The surface this binder covers on bacterial ribosomal protein bL25, a component of the large subunit, has two kinds of chemistry. A short helix and the loop before it are rich in lysine and arginine, while the neighboring strands expose valine, proline and tyrosine, with acidic residues to one side.

The target sequence is: MSNFSLPAETRAKTGKGASRALRREGRVPVVVYGGNAEPVAAHVEEKELVRLLNTGNFFDGEVEIVVDGAAVKTVAKDVAVHPVTDRPEHVDFLRV

The starting design, a three-helix minibinder of 84 residues, is: PTVEELLRRFLEEELRRYGASPAAVEVADMLLDEMLLVAEEDEERLERAGSGGPAELAIREYGRAMMRYFRRIYAVLEADAARR

Predicted complex (target, then binder):
């Protein structure tokens, strides 16, 4: 079992405008890639992501991404944070 | 076409020439969008602050975004190569 579970919703469209709108709504764009499946573009709630980041163990274990009710086991590979605000802007998840 | 569109086409073509799968190219496109957004948001914040930071600060922040982008693409390509 993964150490963390993170609910996510798929994104219908990507791009700068869409990402900006999500962040204004308190959602953080993410990508799930790797494995033998197509990449998934999704978004997660910023408050939940920050809670997991503050554990100090976010990168040390598995993160279960729950997309539309389907769980995907991943590891977090990278978190992009804003250099001034330190708010998360994007997370890259690799399927395991 | 815009500069952004030309950059995207160039990166996609280069990735395909290196043997990246269509899935890896798609991830690279998504990550490029995020890098460009960060650069745009930094520019907007500097404009709101008036004569905010010096040009050096703006170039530094853009350079950091570019370095992160390439690190992220490297990880994607490693995972893609392992699939072969």
């Amino acid at each position: 079992m993964s150490n963390f579970s993170l609910p996510a919703e798929t994104r219908a469209k990507t791009g700068k405008g869409a990402s900006r709108a999500l962040r204004r709504e308190g959602r953080v764009p993410v990508v799930v890639y790797g494995g033998n499946a197509e990449p998934v573009a999704a978004h997660v709630e910023e408050k939940e992501l920050v809670r997991l980041l503050n554990t100090g163990n976010f990168f040390d274990g598995e993160v279960e991404i729950v997309v539309d009710g389907a769980a995907v086991k991943t590891v977090a590979k990278d978190v992009a944070v804003h250099p001034v605000t330190d708010r998360p802007e994007h997370v890259d998840f690799l399927r395991v | 076409p815009t500069v952004e569109e030309l950059l995207r086409r160039f990166l996609e073509e280069e990735l395909r020439r290196y043997g990246a799968s269509p899935a890896a190219v798609e991830v690279a496109d998504m990550l490029l969008d995020e890098m460009l957004l960060v650069a745009e948001e930094d520019e907007e914040r500097l404009e709101r602050a008036g004569s905010g930071g010096p040009a050096e600060l703006a170039i530094r922040e853009y350079g950091r975004a570019m370095m992160r982008y390439f690190r992220r693409i490297y990880a994607v390509l490693e995972a893609d190569a392992a699939r072969r």

Every structure and every outcome here comes from computation, and no affinity has been measured. Each round makes one mutation in the template, the best binder up to that point, beginning with the starting design.

Round 1 puts aspartate in place of Glu4, and the predicted interface becomes neither stronger nor weaker. This residue in the binder's first helix forms a salt bridge with the target's Lys16, and aspartate keeps it despite being one carbon shorter. Either acid appears able to reach the lysine. The template keeps Glu4.

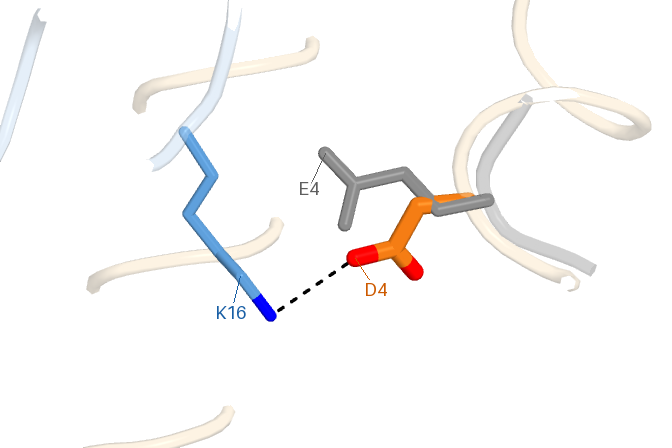
Aspartate in place of Glu4 beside the target's Lys16, with the old side chain in gray, the new one in orange and target residues in blue. Each close-up shows one of several predicted models, with close polar atoms joined by dashes; the discussion ignores those that don't recur across predictions.

In round 2, with glutamate in place of Asp33, predicted affinity stands level with the template's. The aspartate, in the second helix, rests against the target's Gly15, whereas the longer glutamate only grazes its Lys16. The binder's Glu40 and Arg72 each lose a salt bridge and a little packing appears elsewhere, changes that may offset one another. Asp33 stays.

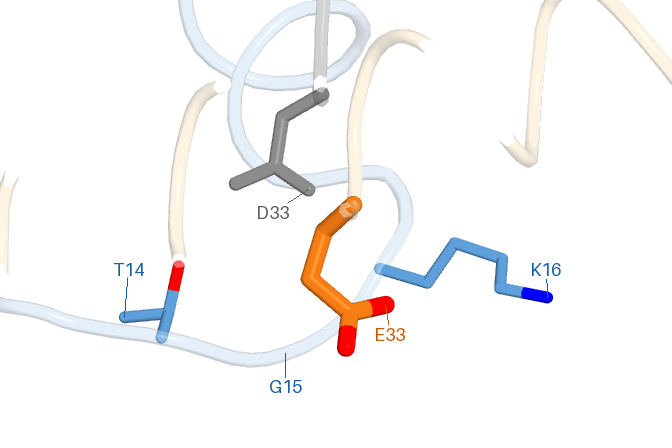
Glutamate in place of Asp33, with the target's Thr14, Gly15 and Lys16.

Round 3 tries alanine in place of Val27, which is predicted to reduce binding. From the second helix, valine packs against the target's Val31 and Pro39. Alanine still meets the proline and picks up the target's Tyr33, but it loses Val31, and the binder's Ala23 and Glu4 lose their contacts too. A lone methyl group probably fills this nonpolar patch too poorly, and the valine is retained.

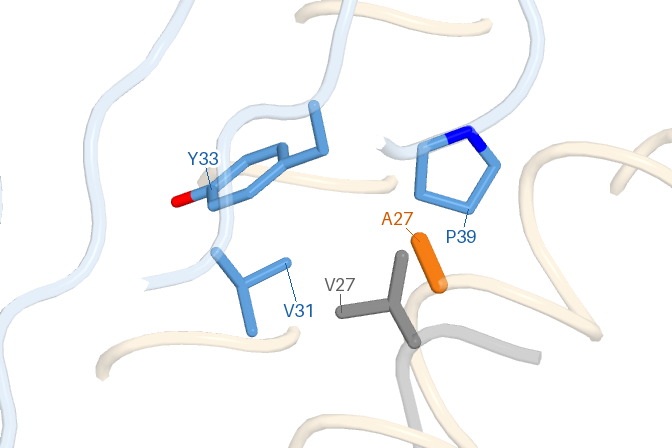
Alanine in place of Val27, with the target's Val31, Tyr33 and Pro39.

Under histidine in place of Arg71, in round 4, the modelled interface is about as strong as before. The arginine reaches from the third helix to pair with the target's Asp78. Histidine, shorter and mostly uncharged, finds no lasting partner, and the binder's Arg72 also lets go of that aspartate. These salt bridges therefore seem to contribute little. The template is unchanged.

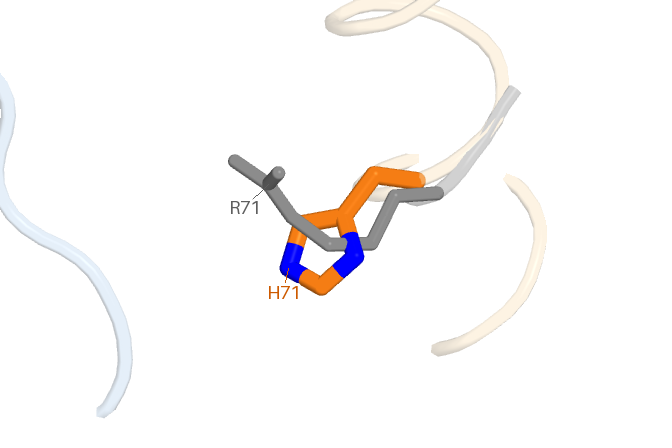
Histidine in place of Arg71, with no target residue near enough to be drawn.

Round 5 brings aspartate in place of Glu34, and computed affinity stays about level. The glutamate, midway along the second helix, hydrogen-bonds to the target's Ser19, pairs with its Arg23 and lies against its Pro29 and His90. Aspartate gives all this up for a salt bridge with the target's Arg11. With two arginines nearby, an acid of either length can apparently find a partner. Glu34 remains.

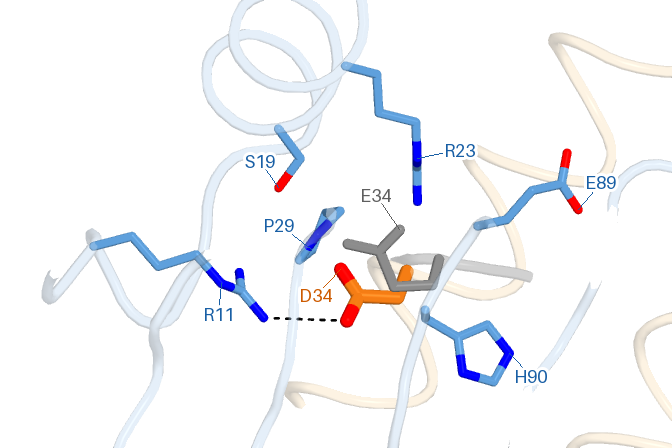
Aspartate in place of Glu34, with target residues including Arg11, Ser19 and Arg23.

Arginine in place of Glu34, in round 6, is predicted to reduce binding sharply. The model yields no reliable bound arrangement, so there are no new contacts to compare. A likely reason is that a long, positive side chain now faces the target's Arg11 and Arg23, which the two acids had used as partners. The mutation is dropped.

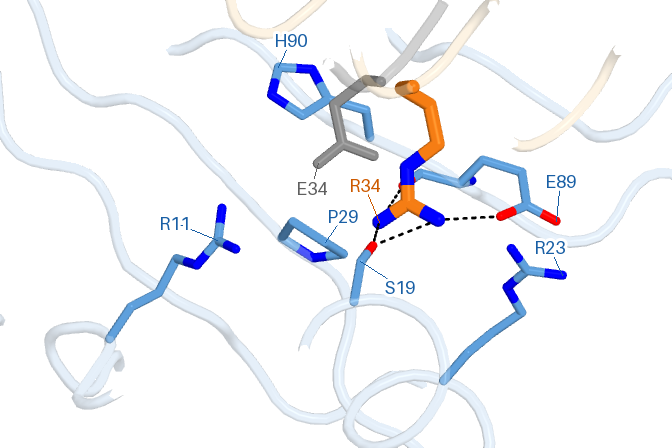
Arginine in place of Glu34, with target residues including Arg11, Arg23 and Pro29.

Round 7 puts asparagine in place of Glu26, and the predicted interface becomes stronger. This second-helix residue is marginal in both forms: glutamate brushes the target's Pro39, and asparagine its Ala41. The binder's Arg72 even loses its salt bridge to the target's Asp78. Removing a charge beside nonpolar surface may help, but the contacts do not explain the gain. The Asn26 design becomes the template.

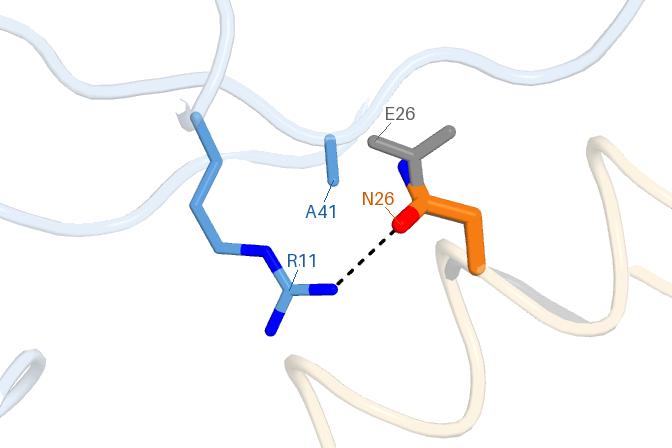
Asparagine in place of Glu26, with the target's Arg11 and Ala41.

After glycine in place of Ala65, in round 8, predicted affinity falls below that of the new template. Neither residue holds a contact with the target, yet the binder shifts, and salt bridges to the target's Arg11 and Asp78 change hands. Glycine favors helices much less than alanine does, so the cost may come indirectly from a looser third helix. Ala65 is kept.

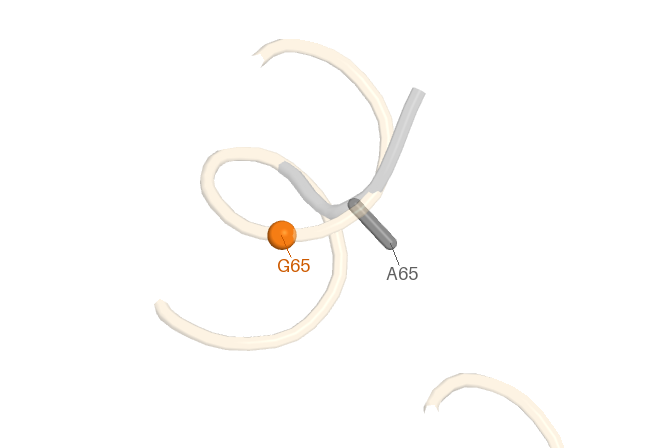
Glycine in place of Ala65, with no target residue close enough to appear.

In round 9, serine in place of Ala23 reduces predicted binding. Alanine, near the start of the second helix, packs against the target's Glu38 and Pro39. Serine keeps both contacts and adds a hydrogen bond to that glutamate, while the binder's Asp33, Arg71 and Asp80 lose contacts. The new bond may not repay the cost of stripping water from a hydroxyl group. The template keeps its alanine.

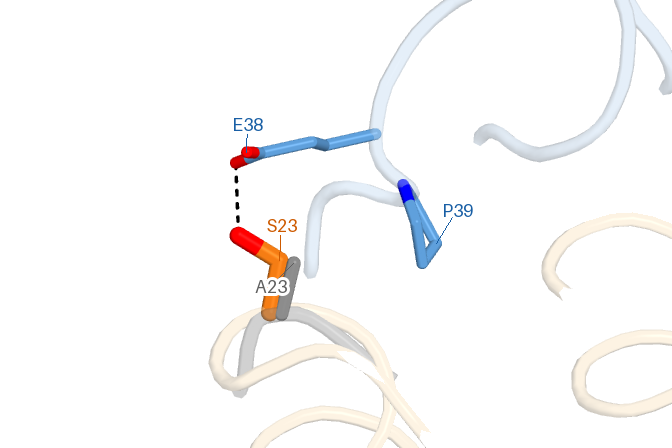
Serine in place of Ala23, with the target's Glu38 and Pro39.

With isoleucine in place of Ala79, in round 10, the modelled interface becomes weaker. Alanine, late in the third helix, sits against the target's Tyr33, and isoleucine touches both that ring and the target's Gly34. No contact is lost, so the cause is uncertain, though a bulky, branched side chain may crowd a spot where the helix lies close to the target. Ala79 stays.

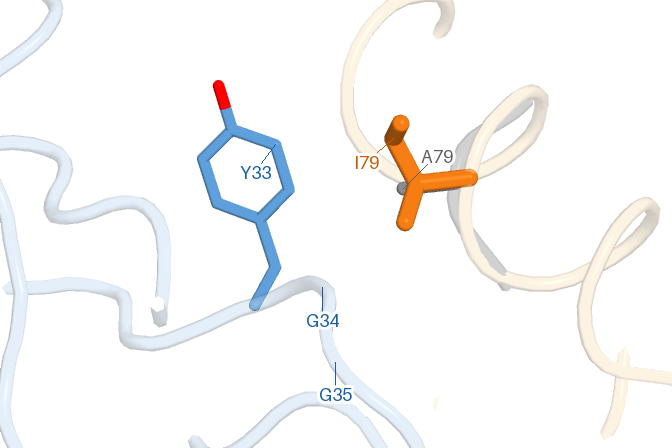
Isoleucine in place of Ala79, with the target's Tyr33, Gly34 and Gly35.

Round 11 tries lysine in place of Glu4, and computed affinity stands below the template's. The salt bridge with the target's Lys16 gives way to two positive charges close together, and the binder's Asp33 loses its hold on the target's Arg11 and Gly15. Since aspartate is tolerated here, the sign of the charge seems to matter more than the reach. Glu4 is retained.

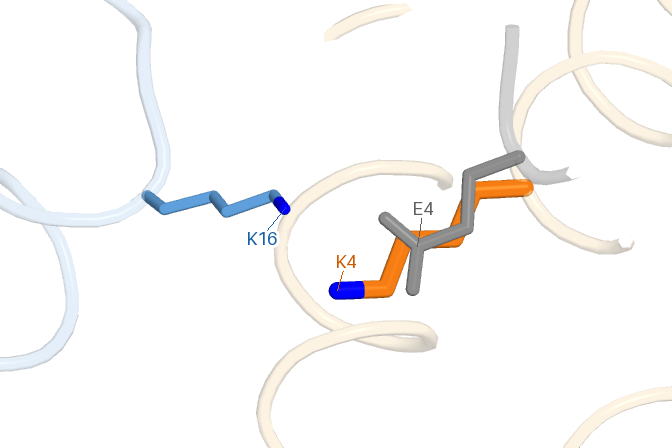
Lysine in place of Glu4, with the target's Lys16.

Arginine in place of Glu40, in round 12, is predicted to weaken binding. Toward the end of the second helix, the glutamate pairs with both Lys16 and Arg20 of the target. Arginine forfeits both bridges and sits near Arg20, where repulsion is likely. New salt bridges from the binder's Glu12 and Asp29 to the target's Lys13 apparently fail to compensate, and the template stands.

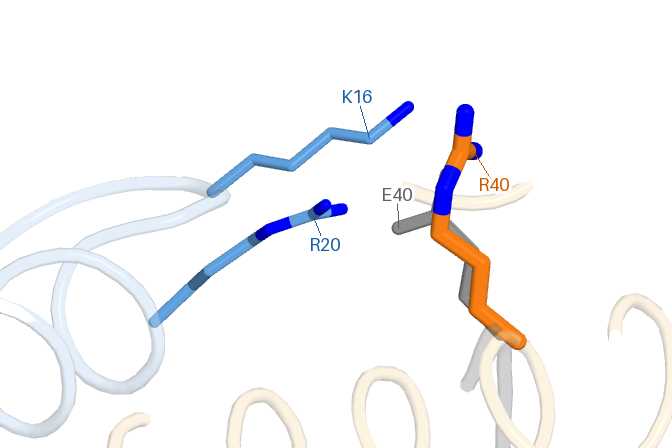
Arginine in place of Glu40, with the target's Lys16 and Arg20.

Round 13 returns to alanine in place of Val27, now alongside Asn26, and the predicted interface becomes much weaker. In this template the valine packs against the target's Val31, Pro39, Val40 and Ala41. Alanine keeps only the proline, and the binder moves. The loss is larger than in round 3, perhaps because the valine is now more fully engaged. Val27 stays.

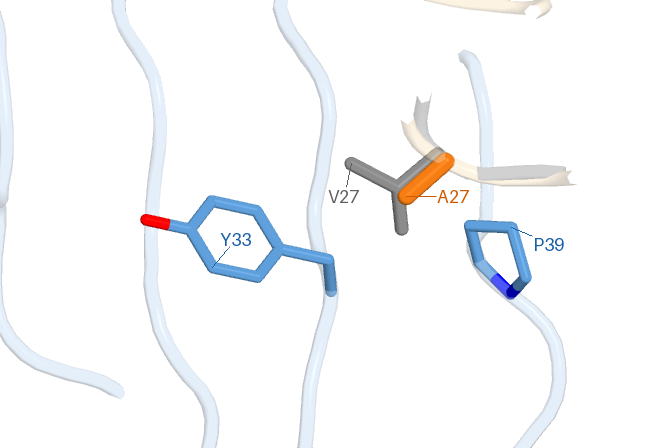
Alanine in place of Val27, with the target's Tyr33 and Pro39.

In round 14, with arginine in place of Met30, predicted affinity is about level with the template's. Methionine, one turn beyond the binder's Val27, lies against the target's Arg11, Pro29 and Ala41. Arginine instead hydrogen-bonds to the backbone of the target's Arg11, Ala12 and Lys13, while the binder's Asp33 loses a salt bridge. Backbone carbonyls can evidently accommodate a positive group even in this basic loop, roughly making up for the lost packing. Met30 remains.

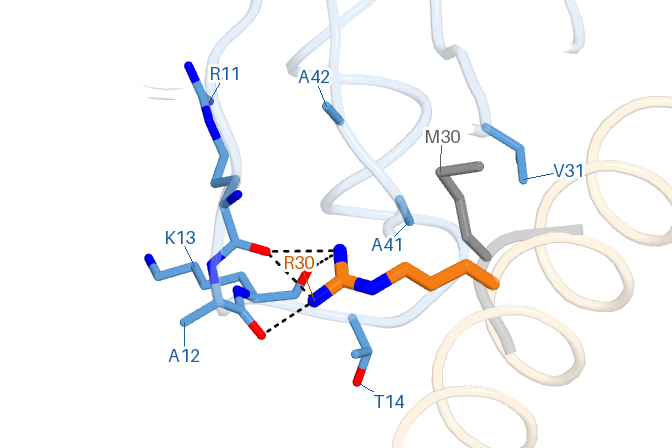
Arginine in place of Met30, with target residues including Arg11, Ala12, Lys13 and Ala41.

Round 15 repeats arginine in place of Glu34 in the Asn26 template, and modelled binding drops steeply. Here the glutamate rests on the target's Pro29. Arginine keeps that contact, hydrogen-bonds to the backbone of the target's Arg27 and pairs with its Glu89. However, the binder shifts, and its Asp33 and Leu37 leave the target's Lys16. The arginine seems to find partners only at the expense of the wider fit, and it is discarded.

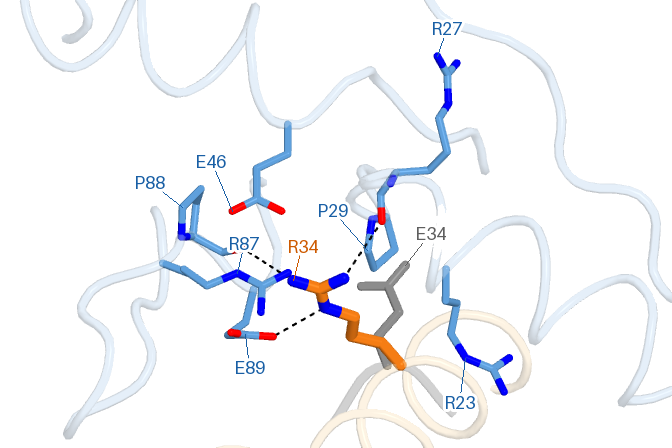
Arginine in place of Glu34, with target residues including Arg23, Arg27, Pro29 and Glu89.

Under aspartate in place of Val27, in round 16, the predicted interface becomes far weaker. No dependable model of the complex emerges. Aspartate is close to valine in size but would press a charge against the target's Val31, Pro39 and Ala41. Together with the alanine results, this suggests a site that needs both bulk and nonpolar character. The valine is kept.

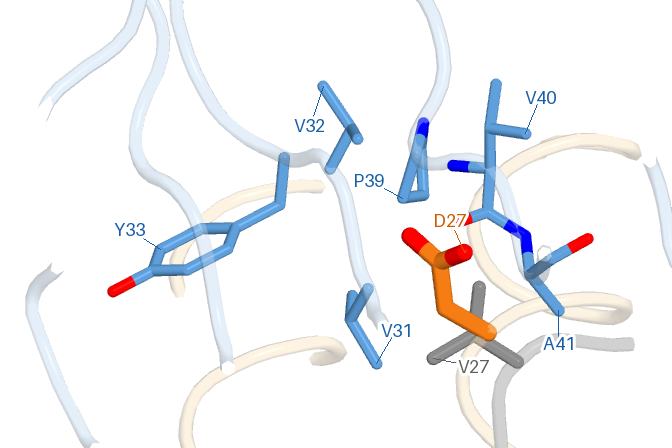
Aspartate in place of Val27, with target residues including Val31, Pro39, Val40 and Ala41.

After glutamate in place of Val76, in round 17, computed affinity stands far below the template's. This valine packs from the third helix against the target's Tyr33 and Pro39, and with glutamate the model cannot place the binder with confidence. The likely cause is again a carboxylate forced onto the nonpolar patch, this time from the adjacent helix. Val76 stays.

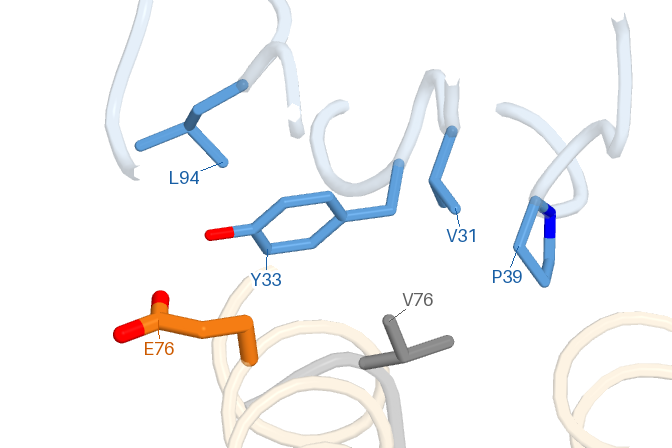
Glutamate in place of Val76, with the target's Val31, Tyr33, Pro39 and Leu94.

In round 18, isoleucine in place of Leu31 is predicted to boost binding. The second-helix leucine only skims the target's Val31, whereas isoleucine packs against it. Salt bridges also appear between the binder's Glu34 and the target's Arg23, and between the binder's Arg68 and the target's Glu89. The two side chains are isomers, so branching nearer the backbone probably just fits this spot better. Ile31 is carried forward.

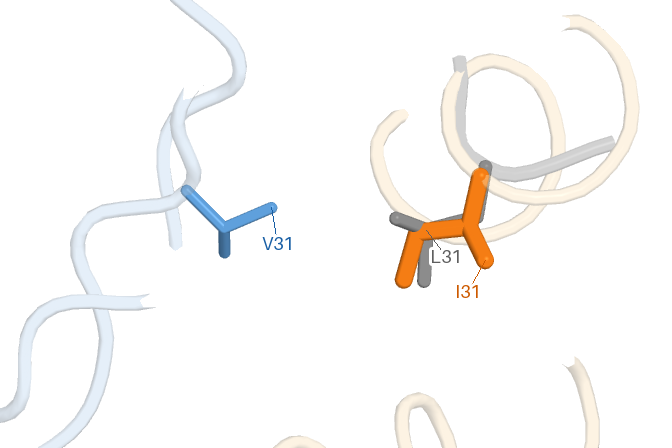
Isoleucine in place of Leu31, with the target's Val31.

The best design overall combines Asn26 and Ile31. Its interface is modelled with confidence, and its predicted binding is far better than that of the starting design.

Its sequence is: PTVEELLRRFLEEELRRYGASPAAVNVADMILDEMLLVAEEDEERLERAGSGGPAELAIREYGRAMMRYFRRIYAVLEADAARR

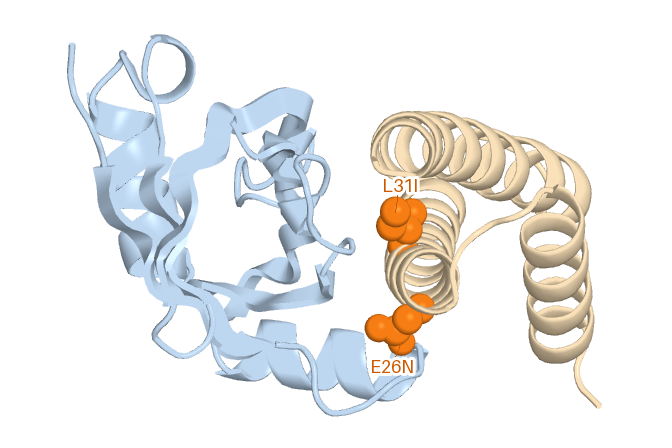
The whole final complex, with the target in pale blue, the binder in pale orange and the side chains that differ from the start as orange spheres.

The predictions favor a binder that covers the target's Val31, Tyr33, Pro39 and Ala41 with closely fitting nonpolar side chains. On the binder, that means valine at 27 and 76, isoleucine at 31, and alanine at the flanking positions 23 and 79. They disfavor an acid at 27 or 76, alanine at 27, serine at 23 and isoleucine at 79, even where the substitution adds a contact. Neutral asparagine is preferred to glutamate at 26, for reasons that remain unclear.

Facing the target's Arg11, Lys16, Arg20 and Arg23, the predictions favor acids at binder positions 4, 34 and 40. Either acid serves at 4 and 34, while a basic residue at any of the three is best avoided, above all at 34. There is more freedom at binder positions 30, 33 and 71, which accept arginine, glutamate and histidine respectively with little predicted change. Away from the contact surface, the models favor keeping alanine at 65 over introducing a glycine into the third helix.